How does an antibody hold a surface where charged and greasy side chains lie side by side? That was the problem posed by a cupin domain-containing protein from Nostocales. Its site mixed strands and loops, placing carboxylates and an arginine, which are costly to strip of water without a partner, among valine, isoleucine and proline. The structures here were predicted, and the verdicts on binding were computed from them rather than measured.

The target sequence: MQFSLVCLTADTEIPEHVASRNISVTVIEGRGVLTLEGREITLQPGVFVYIPASIPHALRALENLAFLHT

The starting antibody Fv: VH: QVQLQESGPGLVKPSETLSLTCTVSGGSISGYYWSWIRQPPGKGLEWIGYIYNSGSTNYNPSLKSRVTISVDTAKNQFSLNLNSVTAADTAVYYCARRDSVESRSSRRGNDMDVWGQGTPVTVSS VL: DIVMTQSPLSLPVTPGEPASMSCRSSQSEDDPHLFGRIDWYLQKPGQSPQLLIYLISRRASGVSDRFSGSGSGTNFTLKISRVEAEDVGVYYCMQLTINSITFGPGTKVDIK

Folding the sequences together gives this model.
């Protein structure tokens, strides 16, 4: 299991992509939007999102955003 | 249907600034990534950079010190400035649009990535 | 930072037969700092590049089901099940990351 801290400046987008393994996003600070198969999930501190392998997703920081990626 | 058209001078002298404009018709600037890509004669594609809406930019690290991309929303245009050109900057220059999460609901498959026709630029004395 | 390679660089083909080409990235599309996406473009002679495959394996609208993409990690493949004369051109793979776009050198497909 690997953990990465990802920090994005406001207005940065992680473009739509897929991963070969299951991943998770845990928001530590800031706000953003995660798009998961066309469904939007508001990101704010304490939000946890599980993303199954092969599911397209994208993420946009609305404020400076910090999250754990596993 | 969205169309993109590059315009600007086809000949630029060494050490000067290359300036190109991409005019967007049939669609909005807002909610998309706007890119410049170039192709030197007989070579492959090289990404120069993009701008999201009118503010957020990312540039190819090899060109970053010389590149500025900007948007004029009133004219529905975006532009490329490349400073201090040399012969190595001779290429066909393309502008292109890419979808973002914001534009997803209005996306059509064949409109997901739209390119201009390309404009040749020669850097020569 | 990211280096994309493609093989073969030149691919002579016979109409009606299958064709296959590959793309390799120096960094995995699974790398959490890259959040990478692999797309394929076709540039037909005298034309602008056009999107062919996105998200490794999804065909862009209007693209024939003769085209298929696959792969993961650092290795990706584009296949044409039955080559047609209209398939001539240069095929570029592209890796889109959070900060950048990188094109491969292209595979030039020509009719024998």
């Amino acid at each position: 299991m690997q953990f990465s801290l990802v920090c994005l400046t406001a207005d940065t987008e992680i473009p739509e992509h897929v991963a070969s393994r299951n991943i998770s996003v845990t928001v530590i600070e800031g706000r953003g939007v995660l798009t998961l198969e066309g469904r939007e999930i508001t990101l704010q501190p304490g939000v946890f999102v599980y993303i199954p392998a092969s599911i397209p997703h994208a993420l946009r920081a609305l404020e400076n955003l910090a999250f754990l990626h596993t | 249907q969205v169309q993109l058209q590059e315009s600007g001078p086809g000949l630029v002298k060494p050490s000067e600034t290359l300036s190109l404009t991409c005019t967007v018709s049939g669609g909005s600037i807002s909610g998309y990534y706007w890119s410049w890509i170039r192709q030197p004669p007989g070579k492959g594609l090289e990404w120069i950079g993009y701008i999201y809406n009118s503010g957020s930019t990312n540039y190819n690290p090899s060109l970053k010190s010389r590149v500025t991309i900007s948007v004029d929303t009133a004219k529905n245009q975006f532009s490329l400035n490349l400073n201090s050109v040399t012969a190595a900057d001779t290429a066909v220059y393309y502008c292109a649009r890419r979808d973002s999460v914001e534009s997803r609901s209005s996306r059509r498959g064949n409109d997901m990535d739209v390119w201009g026709q390309g404009t040749p630029v020669t850097v020569s004395s | 930072d990211i280096v994309m390679t493609q093989s073969p660089l030149s691919l002579p083909v016979t109409p009606g037969e299958p064709a296959s080409m590959s793309c390799r990235s120096s960094q995995s599309e699974d790398d959490p700092h890259l959040f990478g996406r692999i797309d394929w473009y076709l540039q037909k002679p005298g034309q602008s590049p056009q999107l062919l495959i996105y998200l490794i394996s999804r065909r862009a609208s209007g693209v024939s089901d003769r085209f298929s993409g696959s792969g993961s990690g650092t290795n990706f493949t584009l296949k044409i099940s039955r080559v047609e004369a209209e398939d001539v051109g240069v095929y570029y793979c592209m890796q889109l990351t959070i900060n950048s776009i990188t094109f491969g050198p292209g595979t030039k497909v020509d009719i024998k």

H: and L: mark the antibody's heavy and light chains, each numbered sequentially, and residues without a prefix belong to the target. At the outset, the heavy chain faced E13 and R60, while the light chain spread over the stretch from T12 to S20 and reached S4, V6, P56 and H69. Each step mutated the baseline, the best design so far.

## Step 1: CDR-L2 and CDR-L3

The modeling suggested that L:I56L/L:L96Y greatly loosened binding. L:I56 had grazed V18, and L:L96 had rested against P15. The variant could not be placed reliably, so its contacts were unknown. Tyrosine may have crowded the proline, but either mutation could have been responsible.

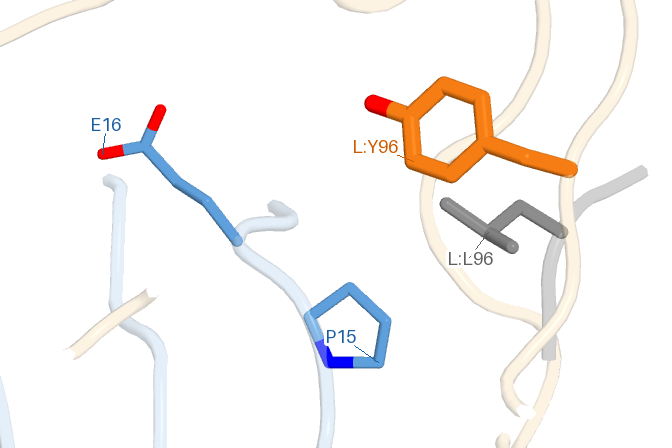
L:L96Y beside P15 and E16, with the old side chain gray, the new one orange and target residues blue. Here and below, any dashes link polar atoms that lie close in one sampled model; the text counts only contacts that most of the models share.

## Step 2: L:98 in CDR-L3

With L:I98Y, predicted binding stayed about level. Isoleucine had nestled against T12 and I14, whereas tyrosine only brushed residues T12 through P15, and H:Y33 lost its hydrogen bond to R60. The ring seemed tolerated without adding anything, and the baseline stood.

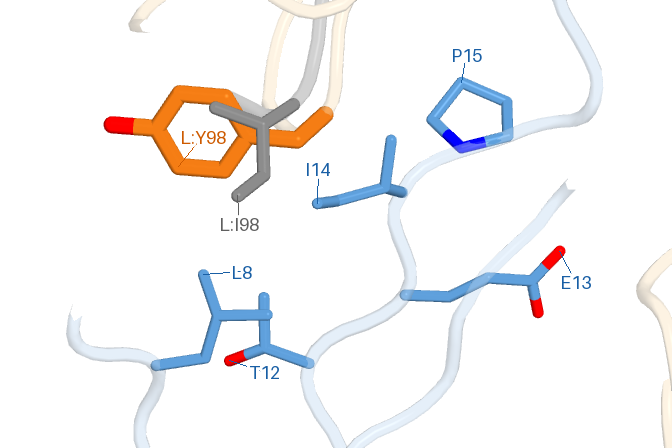
L:I98Y with L8 and T12 through P15.

## Step 3: both third loops

For predicted binding, H:R98V/L:I98R was severely detrimental. H:R98 had lightly touched P15, and L:I98 had covered T12 and I14. No dependable pose emerged. Placing a charge against I14 could have been costly, as could removing the heavy-chain arginine.

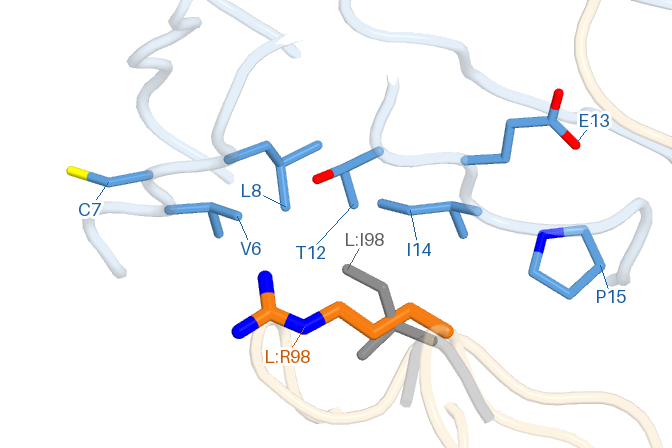
L:I98R with V6, L8 and T12 through P15.

## Step 4: L:58 and L:96

Next came L:R58T/L:L96M, and its computed effect was roughly neutral. Methionine in CDR-L3 preserved the contact with P15, as a flexible hydrophobe might. Threonine in CDR-L2 gave up arginine's contact with P56, and the H:Y33 bond to R60 disappeared. Neither mutation was kept.

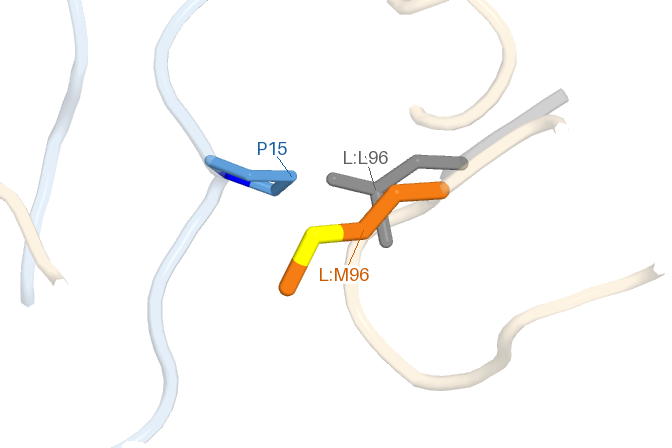
L:L96M beside P15.

## Step 5: L:55 in CDR-L2

The modeled complex suggested that L:L55M tightened binding, and it became the baseline. Methionine lay against E16, H17 and P56, just as leucine had, so the contacts did not explain the gain. Perhaps its unbranched chain fitted that surface more comfortably.

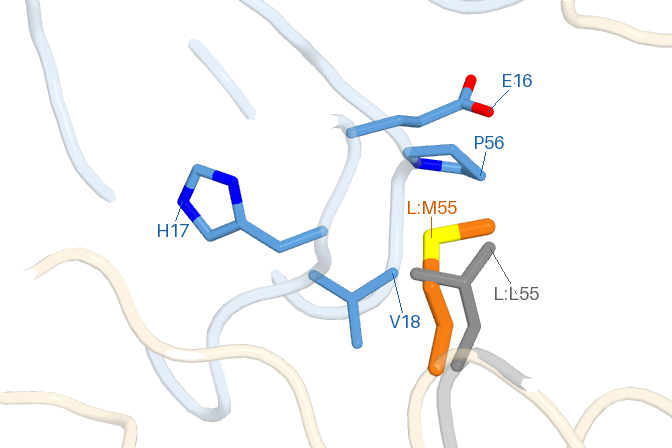
L:L55M with E16, H17, V18 and P56.

## Step 6: H:101 in CDR-H3

Given H:V101A, expected binding held steady. Alanine lost valine's packing against E13 and A58 but retained the backbone hydrogen bond to E13, suggesting that the main chain mattered more here than the side chain. The baseline kept valine.

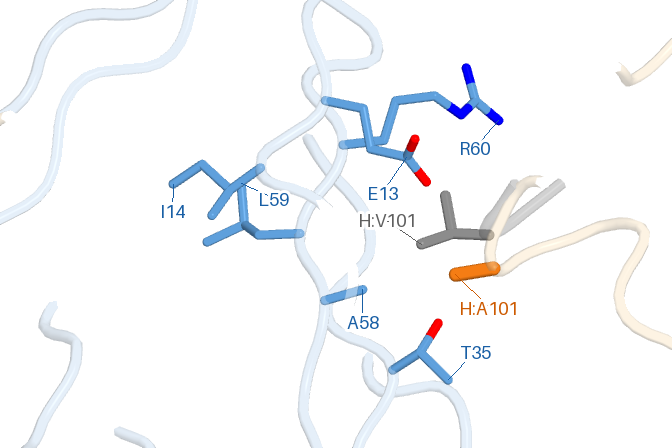
H:V101A with E13, T35, A58 and R60.

## Step 7: CDR-L1 and CDR-L2

L:F35S/L:M55D was predicted to be highly detrimental. L:F35 had sat among V6, I14, H17, F67 and H69, and L:M55 against E16, H17 and P56. The variant had no trustworthy pose. Two hydrophobes had turned polar at once, and aspartate might have repelled E16, but their effects could not be separated.

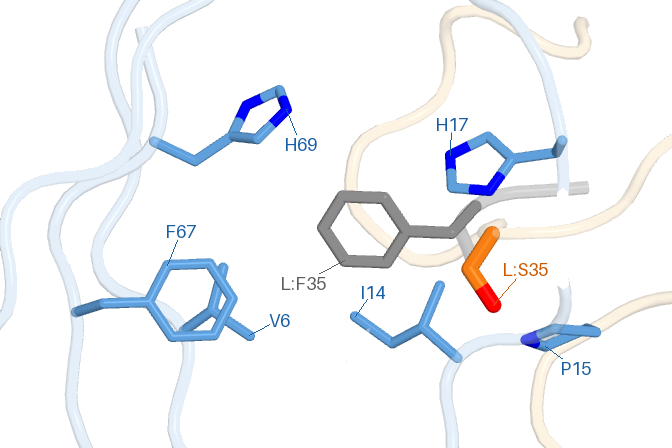
L:F35S laid onto the earlier design's pose, with V6, I14, H17, F67 and H69.

## Step 8: neighbors in CDR-L1

For L:F35M/L:G36N, the computed effect was unfavorable. Methionine left the phenylalanine's patch and met P15 instead, while asparagine skimmed H17 and V18 where glycine had skimmed H17. A new hydrogen bond from H:S56 to D11 did not compensate. Either mutation might have reshaped the loop.

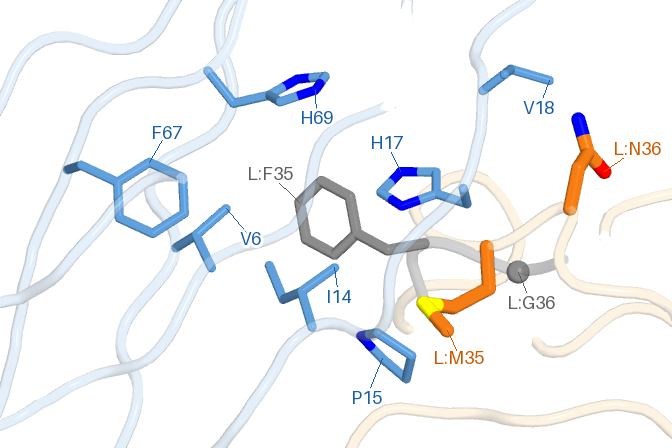
L:F35M/L:G36N with V6, I14, P15, H17, V18 and H69.

## Step 9: H:102 and L:29

The model indicated that H:E102T/L:E29S tightened binding, and both were carried forward. In CDR-H3, glutamate had found no lasting partner. Threonine hydrogen-bonded to E13 through backbone and side chain, bonded to R60, and fitted against both of them as well as A58 and L59. H:S100 also gained bonds to E13 and R60, while H:V101 shifted toward E16.

In CDR-L1, serine gave up glutamate's faint contacts with V18 through S20. The new network pointed toward threonine, whose hydroxyl can both donate and accept hydrogen bonds, although this pair did not isolate it.

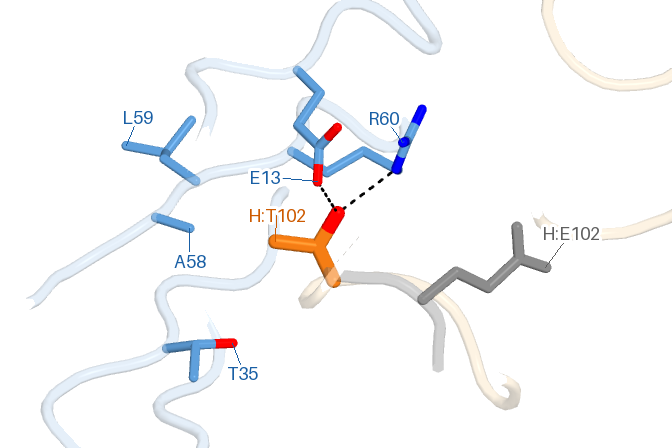
H:E102T with E13, T35, A58, L59 and R60.

## Step 10: CDR-H2 and CDR-L1

With H:Y52V/L:P32E, predicted binding dropped sharply. H:Y52 had lain against D11 and R60 and hydrogen-bonded to R60, whereas valine held no stable contact. L:E32 exchanged proline's contact with S4 for a salt bridge to R21. Despite that and other new contacts, H:Y33 lost its bond to R60, and H:T102 lost bonds to E13 and R60. Disruption of that network plausibly outweighed the gains.

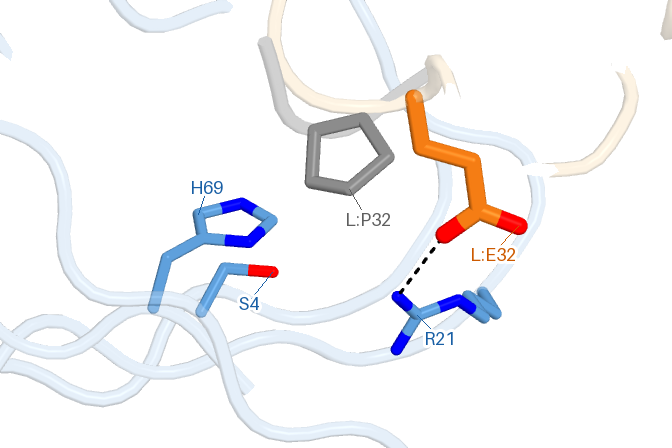
L:P32E with S4, R21 and H69.

## Step 11: H:101 and L:35

For modeled binding, H:V101A/L:F35G was beneficial, and the pair joined the baseline. Valine had touched E16 and T35. Alanine stayed against E16 and made backbone hydrogen bonds to E13 and T35. Glycine surrendered phenylalanine's packing with V6, I14, H17 and H69, but L:H33 now reached V6 and L:I98 reached T12.

Smaller residues may have let the loops settle closer. H:V101A alone had been neutral, but that was before H:T102 arrived, so the credit could not go to glycine alone.

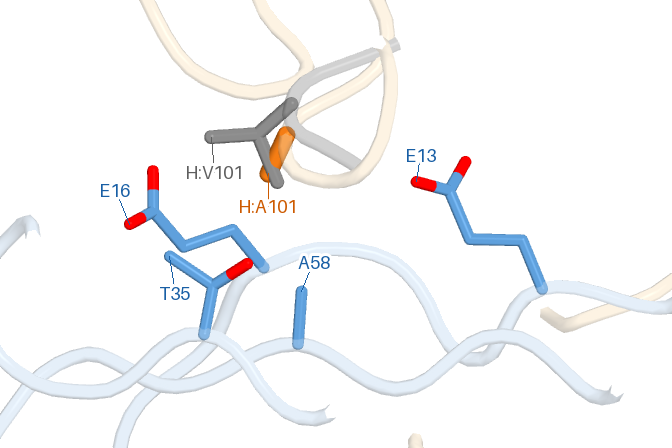
H:V101A with E13, E16, T35 and A58.

## Step 12: H:98 in CDR-H3

The computed effect of H:R98S was strongly unfavorable. Arginine had only grazed E13, and serine made no persistent contact. Yet H:Y33 and H:S100 both lost bonds to R60, and L:P32 left S4. Arginine probably supported the loop or offset nearby negative charge, which would also fit the result with valine in step 3.

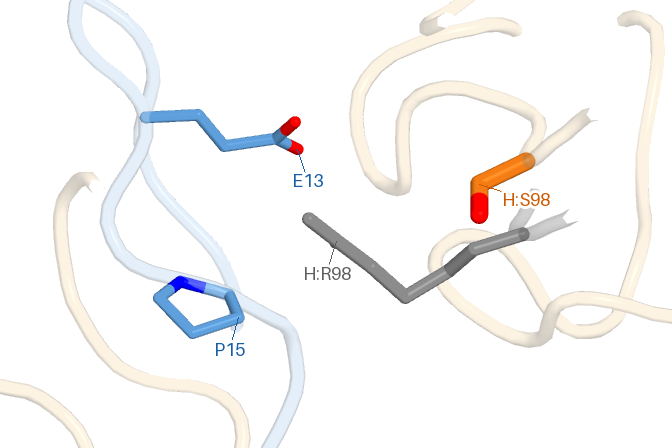
H:R98S with E13 and P15.

## Step 13: L:35 in CDR-L1

The modeled complex suggested that L:G35H loosened binding. Histidine pressed against I14, H17 and H69, where glycine had merely brushed the first two. The extra contact did not explain the loss. Burying a polar ring or restricting a flexible loop may have cost more than it returned.

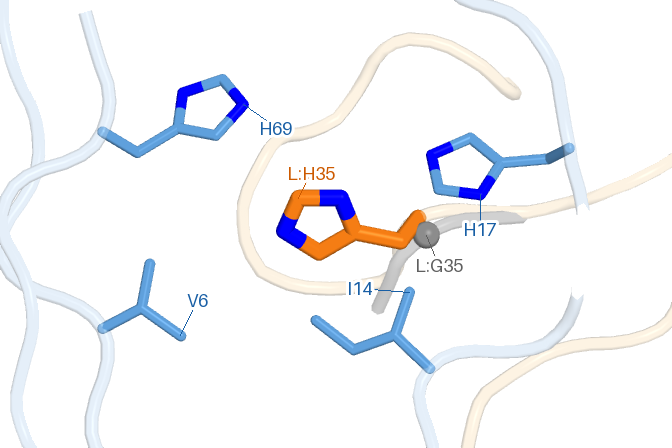
L:G35H with V6, I14, H17 and H69.

## Step 14: H:102 in CDR-H3

Given H:T102A, expected binding fell steeply. Threonine's hydrogen bonds and close fit around E13, A58, L59 and R60 gave way to glancing contacts with E13, E40 and R60. H:S100 also lost R60, and H:Y52 lost D11. This single mutation isolated threonine's importance, which probably came from both its hydroxyl and its shape.

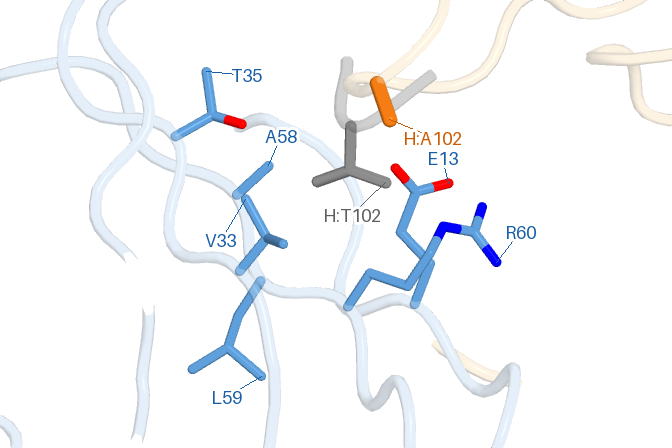
H:T102A with E13, V33, T35, A58, L59 and R60.

## Step 15: L:30 in CDR-L1

For predicted binding, L:D30I was detrimental. Aspartate had hydrogen-bonded to both the backbone and side chain of S20, which isoleucine's hydrocarbon side chain could not do. L:P32 also came away from S4 and H69, and L:H33 from V6, suggesting that aspartate had tethered the loop.

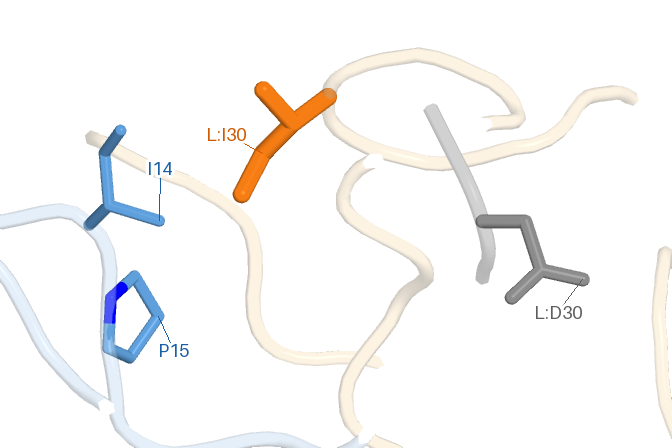
L:D30I with I14 and P15, the old binder laid onto the new pose.

## Step 16: CDR-H1 and CDR-L1

H:Y33W/L:P32E had an unfavorable computed effect. Tyrosine had hydrogen-bonded to both E13 and R60. Tryptophan, whose ring NH can only donate, kept just the bond to E13. L:E32 retained proline's contact with H69 but lost S4. H:R98 gained a salt bridge to E13, while H:Y52 lost D11 and R60, and H:S100 lost R60. The weakened hold on R60 offered a likely explanation, though neither mutation was tested alone.

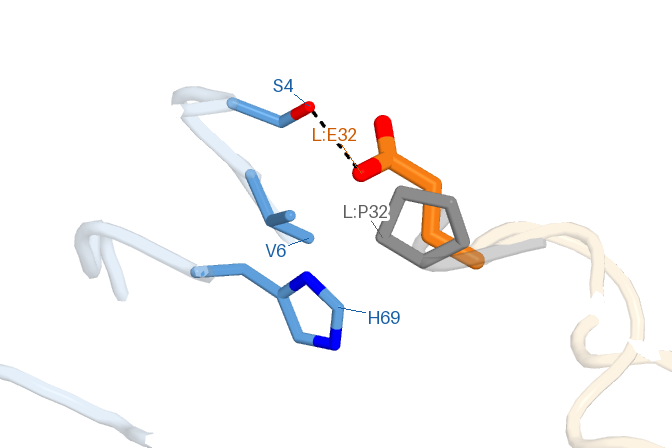
L:P32E with S4, V6 and H69.

## Step 17: H:100 in CDR-H3

The model indicated that H:S100H greatly loosened binding. Serine had hydrogen-bonded to E13 and R60, whereas histidine scarcely reached E13. H:Y52 came off D11 and R60, and H:A101 off E16. The ring was presumably too bulky to stand in for a small hydroxyl.

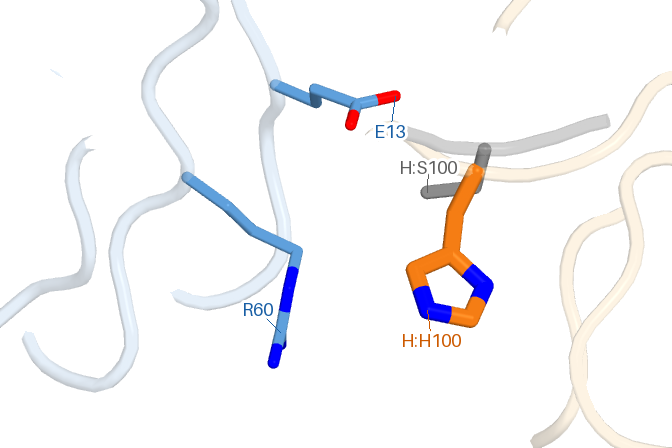
H:S100H with E13 and R60.

## Step 18: H:33 and L:29

With H:Y33H/L:S29A, predicted binding dropped heavily. In CDR-H1, histidine lost tyrosine's bonds to E13 and R60 and kept only a faint contact with E13. In CDR-L1, alanine brushed H17 just as serine had. Histidine's shorter reach was the likelier cause, although the pair left that unproven.

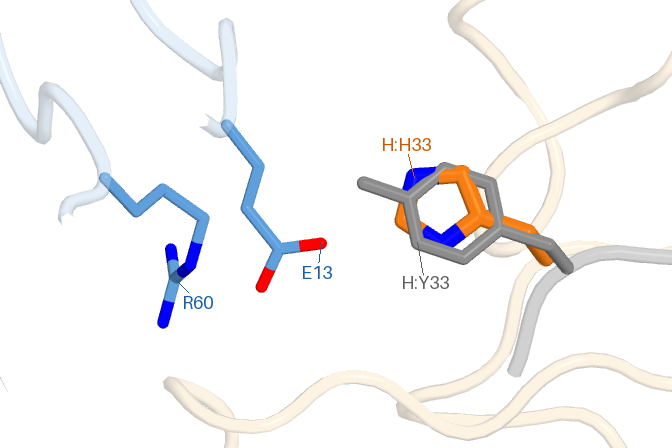
H:Y33H with E13 and R60.

## What the target asked for

The best design was the one from step 11, which carried H:V101A/H:E102T/L:E29S/L:F35G/L:L55M. It was predicted to bind far better than the starting antibody, with moderate confidence in its modeled interface.

The final sequence: VH: QVQLQESGPGLVKPSETLSLTCTVSGGSISGYYWSWIRQPPGKGLEWIGYIYNSGSTNYNPSLKSRVTISVDTAKNQFSLNLNSVTAADTAVYYCARRDSATSRSSRRGNDMDVWGQGTPVTVSS VL: DIVMTQSPLSLPVTPGEPASMSCRSSQSSDDPHLGGRIDWYLQKPGQSPQLLIYMISRRASGVSDRFSGSGSGTNFTLKISRVEAEDVGVYYCMQLTINSITFGPGTKVDIK

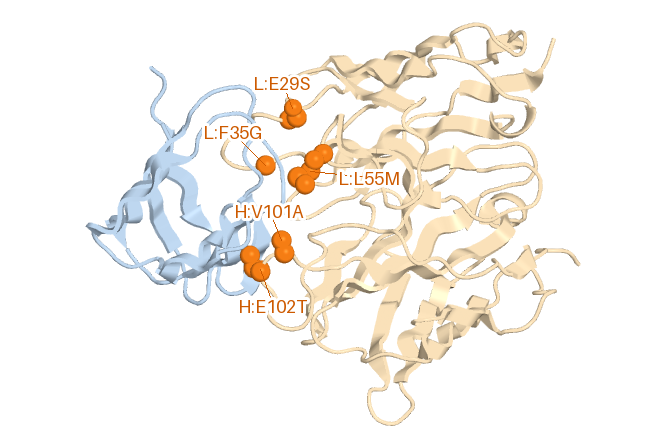
The final complex, with the target pale blue, the binder pale orange and side chains that differ from the start shown as orange spheres.

Above all, the predictions favored surrounding E13 and R60 with hydroxyl groups, supplied by H:Y33, H:S100 and H:T102. They also favored arginine at H:98, despite its slight direct contact. Around that center, the best model had H:Y52 against D11 and R60, a small residue at H:101 bonding through its backbone, H:N110 bonding to E13 and E16, and H:R104 paired with E40.

On the light chain, the predictions favored aspartate at L:30 for S20, methionine at L:55 for E16, H17 and P56, and, in the final setting, glycine over histidine at L:35. Hydrophobic side chains at L:96 and L:98 covered P15 and I14, with some latitude in shape.

The predictions argued against enlarging H:S100, trimming H:T102 or H:R98, and making L:D30 hydrophobic. Paired mutations also cast doubt on replacing either heavy-chain tyrosine at the interface, and on putting charges at L:32, L:55 or L:98. A new salt bridge elsewhere never made up for a broken network around E13 and R60 in these models.